# Mutating a helical minibinder against response regulator rcp1

The target was response regulator rcp1 from Bacteroidota, possibly a single domain of it: MNKNGAIVVVEDDIDDQEMFKDVFSELNYKNEIIFCSDGQQALNYLTATAAEPFIVFSDINMPNLNGIELRKQIHENENIRIKTIPYLFFTTSAEHDAVVEAYSKSIQGFFIKPSSYNDLKDVLKTIIEYWQKCESPIYVK

The starting design was a 91-residue minibinder: SKDLREILQLAAEYMPMLAKVIYKLSGSEKLKELHEEIVELIKNGEYEKAIEKMYEAVEHTDEEIKEYFMKSLKFLEEEIKELMEEIKKEQ

Structure prediction before any mutation:
Amino acid sequence: MNKNGAIVVVEDDIDDQEMFKDVFSELNYKNEIIFCSDGQQALNYLTATAAEPFIVFSDINMPNLNGIELRKQIHENENIRIKTIPYLFFTTSAEHDAVVEAYSKSIQGFFIKPSSYNDLKDVLKTIIEYWQKCESPIYVK
Amino acid sequence: SKDLREILQLAAEYMPMLAKVIYKLSGSEKLKELHEEIVELIKNGEYEKAIEKMYEAVEHTDEEIKEYFMKSLKFLEEEIKELMEEIKKEQ
Repeated sequence: MNKNGAIVVVEDDIDDQEMFKDVFSELNYKNEIIFCSDGQQALNYLTATAAEPFIVFSDINMPNLNGIELRKQIHENENIRIKTIPYLFFTTSAEHDAVVEAYSKSIQGFFIKPSSYNDLKDVLKTIIEYWQKCESPIYVK
Repeated sequence: SKDLREILQLAAEYMPMLAKVIYKLSGSEKLKELHEEIVELIKNGEYEKAIEKMYEAVEHTDEEIKEYFMKSLKFLEEEIKELMEEIKKEQ
């Protein structure tokens, strides 16, 4: 796990991207913040990057490779490094049944996408600080 | 394999993370206690007991939030059990 690696945000909605930017600016993390507007951009970044990302936050509903397919392609990748990055998915309530069926075969957590700035900030801060303090031997050899 | 154990360990770490998010959103002292128990169970590799405690934690959340965390937890449970089963097959 690269705790100094990029925070990757996969989000197609420009207004939601701006909300993430404002939250991360307020939280003032030193990590580089990388925005991808669809799953294909995210997959291309994750497979081409020389530096391991710290964490991925992804919307589920996106054009050109949704979050479910993104995680599935990551799970099927031979590179263990990209499989051991934390992936956190945000969803709306409208997709409950389809999302449950799709996710029964992969490793990931769900969150309701908070509509308020303060709730989004609190959730993102909690998740990031958890993984920053995690002393898991994920990369121990 | 060593890779499967590392993937299982990452999957297991989602449980204490989720429990902390649930605790922070509700502020309940009961959820703080459950979070601390889950952290300890994961440290000891007691994943099935941690799953039981996670279901208890989700039951203490608001009904709308409960549904989302229940689905996240069901997903994690299935992945953890599959990974544990795959590791047994390699032994």

Nothing was assayed; all structures and effects on binding were computed.

The binder presented helices 1 and 4 to the target. Helix 1 ran from target I80 to a largely hydrophobic surface formed by L88, F111, I127, Y130 and W131, and its Y14 hydrogen-bonded to the backbone of target Y87. Helix 4 met target I107, Q108 and F110. Each round was compared with the incumbent, the best design so far.

## Round 1: K2S/K71I/F75N

For K2S/K71I/F75N, the model predicted severely impaired binding. Binder F75 had rested against target I107 and Q108, whereas K2 only grazed the target and K71 made no lasting contact. Asparagine may have suited that patch poorly, but the variant could not be placed reliably, so its new contacts were unknown.

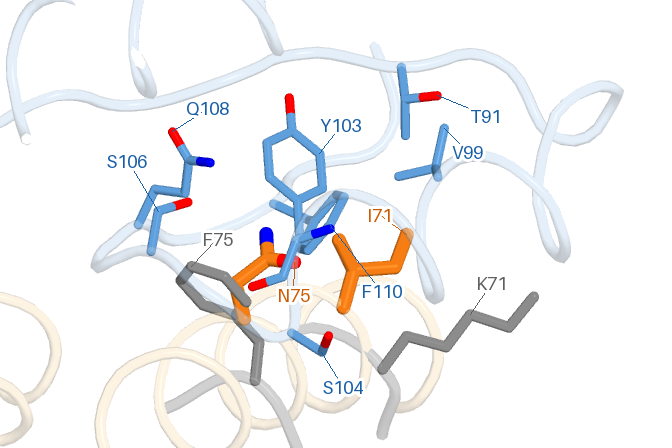
F75N and K71I on the earlier pose near target Y103, Q108 and F110, with old side chains gray, new ones orange and target residues blue. Only one of the repeated predictions is pictured each time, with dashes for its possible hydrogen bonds; only those that persist from model to model count as bonds in the text.

## Round 2: D3V/P16L/E79T

D3V/P16L/E79T was predicted to be highly detrimental to binding. Binder D3 had touched target I80, P16 had lain against Y130, and E79 had brushed I107. Replacing proline changes backbone preferences as well as bulk, which could have disturbed helix 1, though no dependable complex emerged to show it.

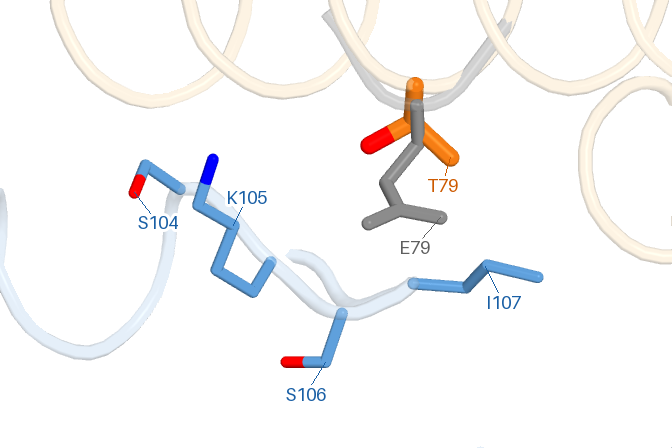
E79T on the earlier pose, beside target K105 and I107.

## Round 3: L25D/Y68V/E78Q

The computed verdict on L25D/Y68V/E78Q was a large loss, with the binding mode unresolved. Binder L25 and Y68 had only skimmed target V123 and H96, respectively, and E78 had no stable partner. A carboxylate beside valine is unfavorable, but such slight contacts hardly explained the drop.

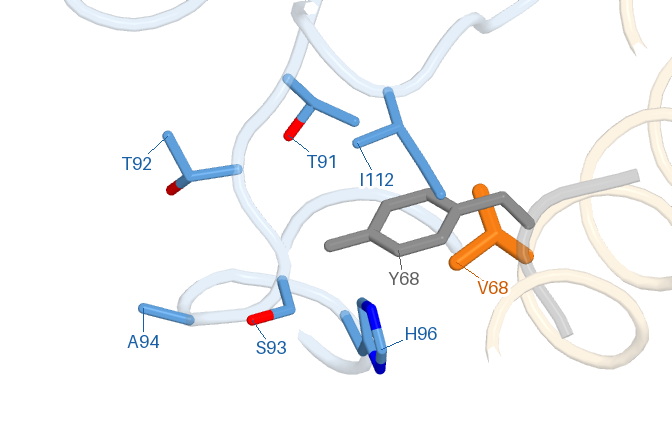
Y68V on the earlier pose, near target A94, H96 and I112.

## Round 4: V21A/E82K

Modelling V21A/E82K gave much weaker binding and an uncertain placement. Binder V21 had packed against target F111 and T126, while E82 made no persistent contact. Alanine probably left that surface underfilled, although the charge reversal could also have contributed.

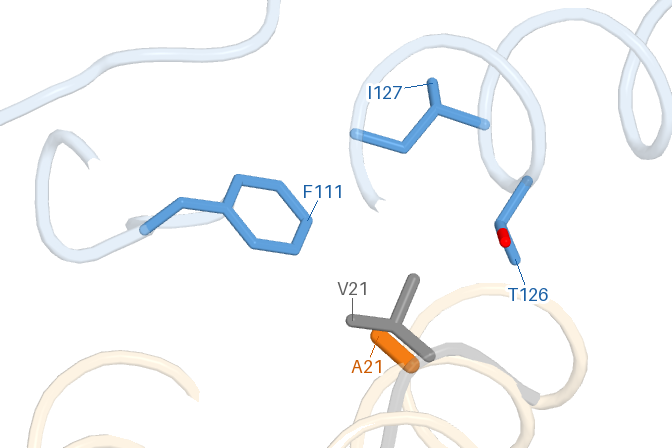
V21A on the earlier pose, facing target F111, T126 and I127.

## Round 5: E13H/F75L/L83Q

E13H/F75L/L83Q was expected to harm binding greatly. Binder E13 had hydrogen-bonded to target Y130 and lain along W131, C134 and S136. F75, against target I107 and Q108, changed too, while L83 had no regular partner. Without a trustworthy pose, the damage could not be apportioned.

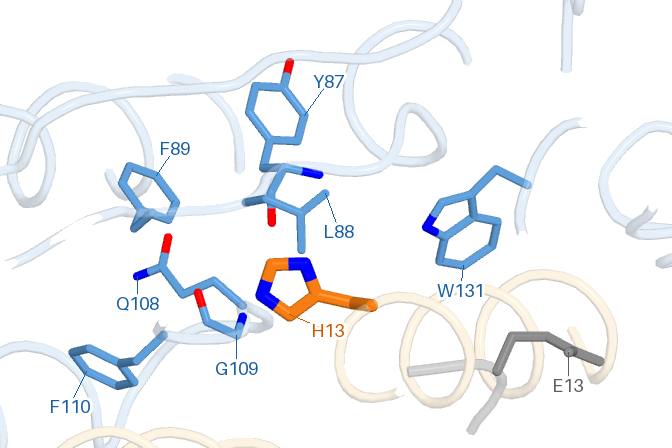
E13H on the earlier pose, with target Y87, Q108 and W131.

## Round 6: M17L/F75Y

M17L/F75Y came out as a predicted loss. Binder M17 had nestled among target L88, I127, Y130 and W131, where a flexible, unbranched chain may fit better than leucine. However, F75Y also added a hydroxyl near target I107 and Q108, and the new arrangement was uncertain.

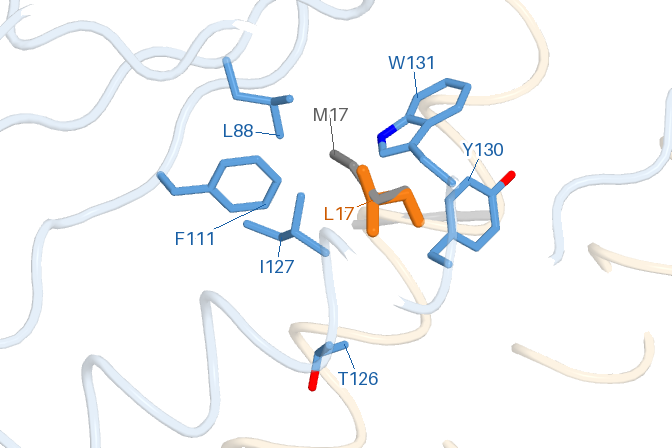
M17L among target L88, I127, Y130 and W131.

## Round 7: I7Q/L10H/E79R

The model reported impaired binding for I7Q/L10H/E79R and offered no firm pose. Binder I7 had contacted target I80 and K83, and L10 had contacted T84, P86 and W131. Both became more polar while the peripheral E79 reversed charge, so no single mutation could be blamed.

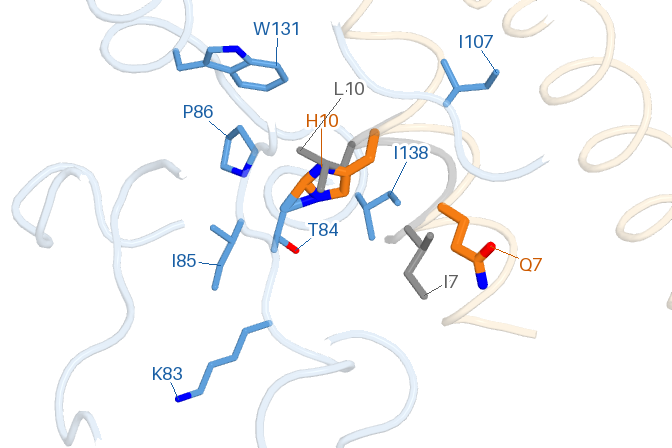
L10H and I7Q near target K83, T84, P86 and W131.

## Round 8: E6I/E13F/F69W

For predicted binding, E6I/E13F/F69W was strongly detrimental. Binder E6 had touched target I138, and F69 had glanced off F111. Like histidine earlier, phenylalanine put a ring at position 13, perhaps too rigid for the space beside target Y130 and W131, though the complex was too ill-defined to tell.

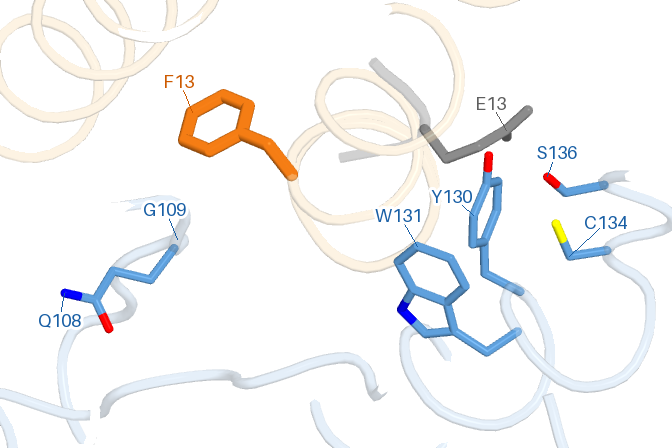
E13F on the earlier pose, beside target Y130, W131 and C134.

## Round 9: D3Y/M17I/K71V

The modelled result for D3Y/M17I/K71V was a loss, with no convincing docking. Binder D3 had lain by target I80, and K71 lacked a steady partner. A branched replacement for M17 had again accompanied a decline, suggesting that shape mattered around target L88 and W131, although neither replacement was tested alone.

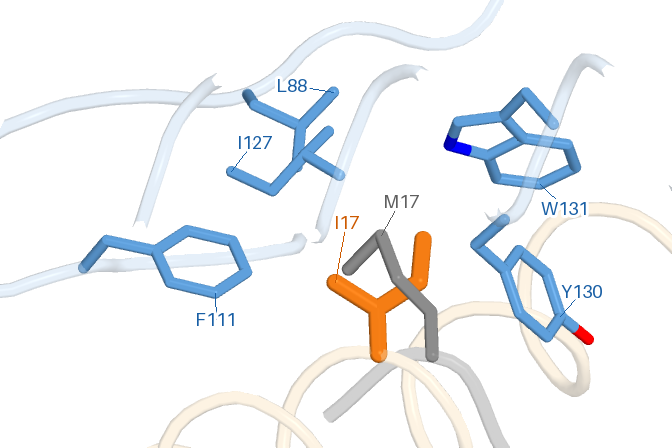
M17I among target L88, F111, I127 and W131.

## Round 10: E6M/E13R/V39L

E6M/E13R/V39L improved predicted binding and became the incumbent. Binder M6 kept the contact with target I138, now through a nonpolar side chain. R13 retained the backbone hydrogen bond to target Y130 and the packing on W131 and C134, but lost glutamate's other bond to Y130 and its S136 contact. Arginine's long, flexible chain may have suited this surface better than rings. L39, in helix 2, stayed outside the interface, and the credit could not be divided.

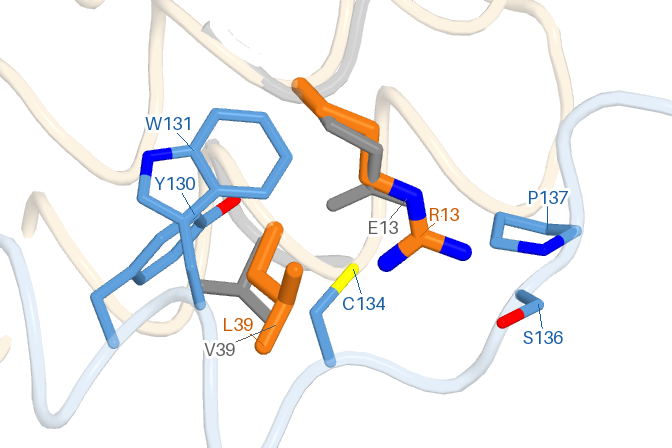
E13R and V39L, shown with target Y130, W131 and C134.

## Round 11: D3E/L10H/E67Y

D3E/L10H/E67Y was computed to be beneficial and was carried forward, with a shifted pose. Binder L10 had packed on target T84 and W131; H10 did likewise, also reached I85 and P86, and hydrogen-bonded to the T84 and I85 backbone. Histidine can both pack and satisfy exposed loop backbone, a plausible advantage, but round 7 showed that any benefit depended on context. E3 still touched target I80, and Y67 made no consistent contact.

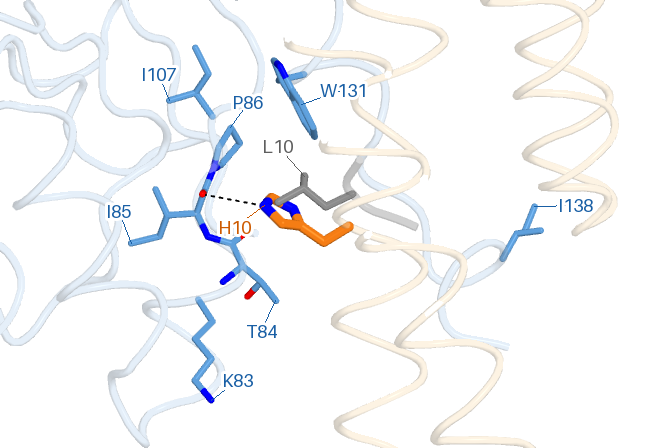
L10H beside target T84, I85, P86 and W131.

## Round 12: E3G/P16I/Y67F

The prediction for E3G/P16I/Y67F was a heavy loss, without a settled pose. Glycine removed the binder side chain touching target I80, and P16 left its place against Y130, as in round 2. Y67 had no steady contact to lose. Either change in helix 1 might have altered its backbone.

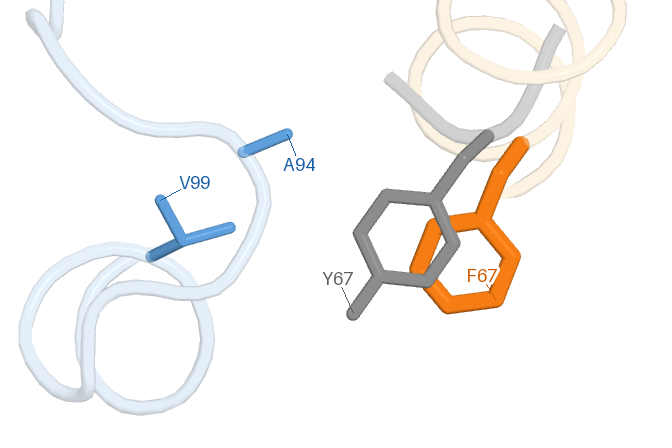
Y67F on the earlier pose, near target A94 and V99.

## Round 13: M6L/L25Y/F75N

With M6L/L25Y/F75N, modelled binding fell sharply and the placement became unreliable. In the incumbent, M6 only brushed target I80 and T84, L25 packed on V123, and F75 covered S106, I107 and Q108. Tyrosine may have been too bulky beside target V123, and F75N had now featured in two large losses.

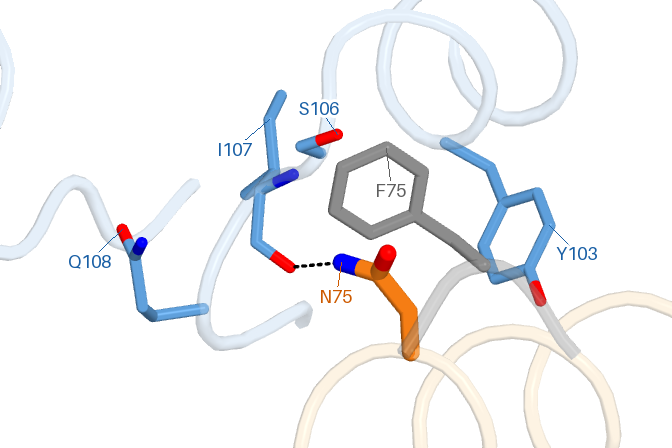
F75N near target S106, I107 and Q108.

## Round 14: Q9N/K20L/Y68Q

Q9N/K20L/Y68Q was roughly neutral for predicted binding, so the incumbent stayed. Binder N9 lost glutamine's hydrogen bond to the target Y139 backbone, and Q68 kept I112 but gave up A94 and F110. L20 held target T126, added Y130 and removed a positive charge near K133. Elsewhere, binder Y14 reached target L88, and binder E79 formed a salt bridge with target R71. Gains and losses may have cancelled.

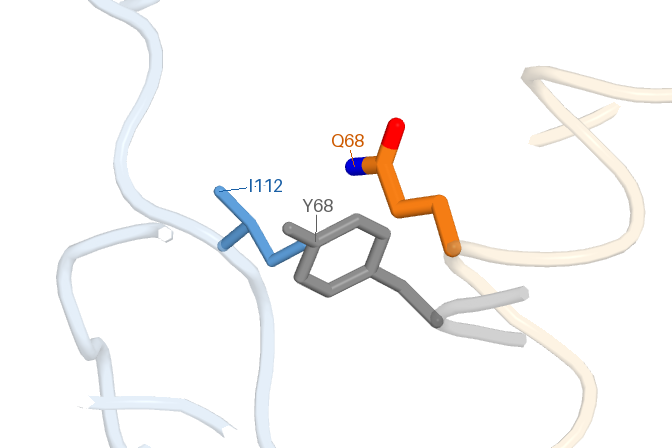
Y68Q beside target I112, with the old binder laid onto the new pose.

## Round 15: E3Y/F69I

E3Y/F69I registered a large predicted loss. Binder Y3 left target I80 and only grazed target H75, while I69 lost phenylalanine's contact with F111. The pose shifted, separating binder I7 from target I80 and H10 from I85. New contacts, from binder Y14 to target L88 and binder F75 to target V100 and S104, apparently did not compensate.

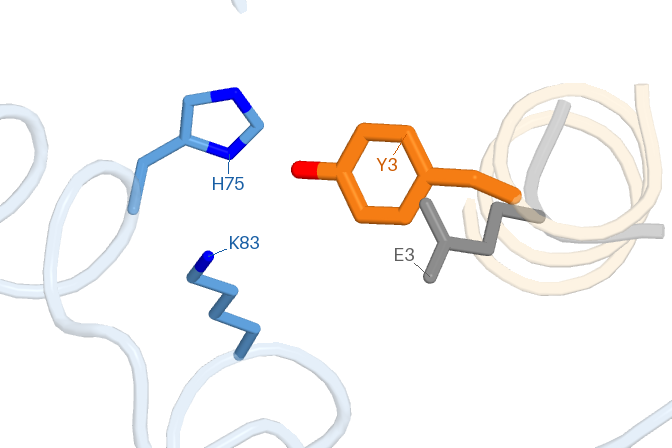
E3Y near target H75 and K83, with the old binder laid onto the new pose.

## Round 16: I22A/F75A

The model gave I22A/F75A improved binding, and both mutations were kept. Binder A75 still touched target I107 and Q108, exchanging S106 for K105. Binder Y14 gained target L88, while H10 lost its bond to the I85 backbone. Unlike the larger asparagine, leucine and tyrosine, alanine may have let helix 4 settle closer. Position 22 had no steady target contact either way, but could have acted through the fold.

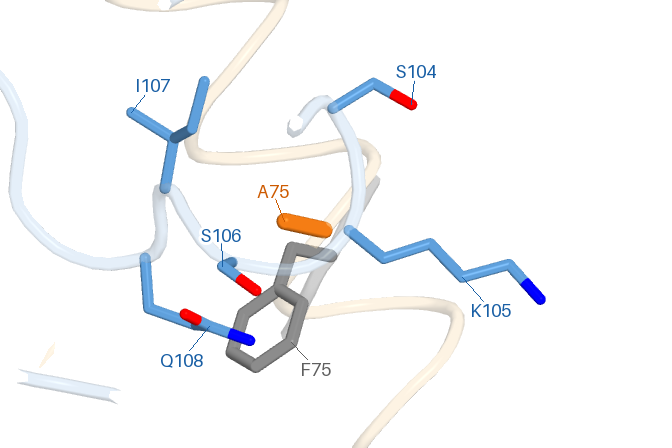
F75A against target K105, I107 and Q108.

## What this target wants from a binder

The best design came from round 16, with a confidently modelled interface and far better predicted binding than the start. It carried D3E/E6M/L10H/E13R/I22A/V39L/E67Y/F75A.

Final sequence: SKELRMILQHAARYMPMLAKVAYKLSGSEKLKELHEEILELIKNGEYEKAIEKMYEAVEHTDEEIKYYFMKSLKALEEEIKELMEEIKKEQ

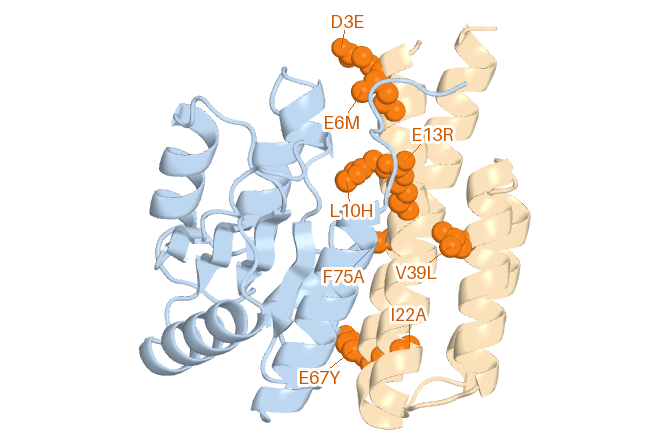
The final complex, with the target pale blue, the binder pale orange and side chains differing from the start as orange spheres.

On helix 1, the predictions favored M17 and V21 against the hydrophobic surface around target F111 and I127, P16 against Y130, and flexible R13 along W131. Binder H10 and Y14 combined ring packing with hydrogen bonds to the backbone of target T84 and Y87, respectively, while E3, M6 and I7 covered target I80.

On helix 4, they favored a small residue at 75 amid polar contacts. In the final model, binder Y67 and K71 engaged target E101, E78 paired with K105, E79 bonded to Q108, and S72 bonded to the I107 and F110 backbone. Binder Y68 packed around target A94 and I112, though glutamine was tolerated in one combination.

The predictions discouraged rings at binder position 13, branched chains at 17, replacing P16 or L25, shrinking V21, valine, glycine or tyrosine at 3, and asparagine at 75. Every mutation was tested alongside others, so these preferences remain inferences.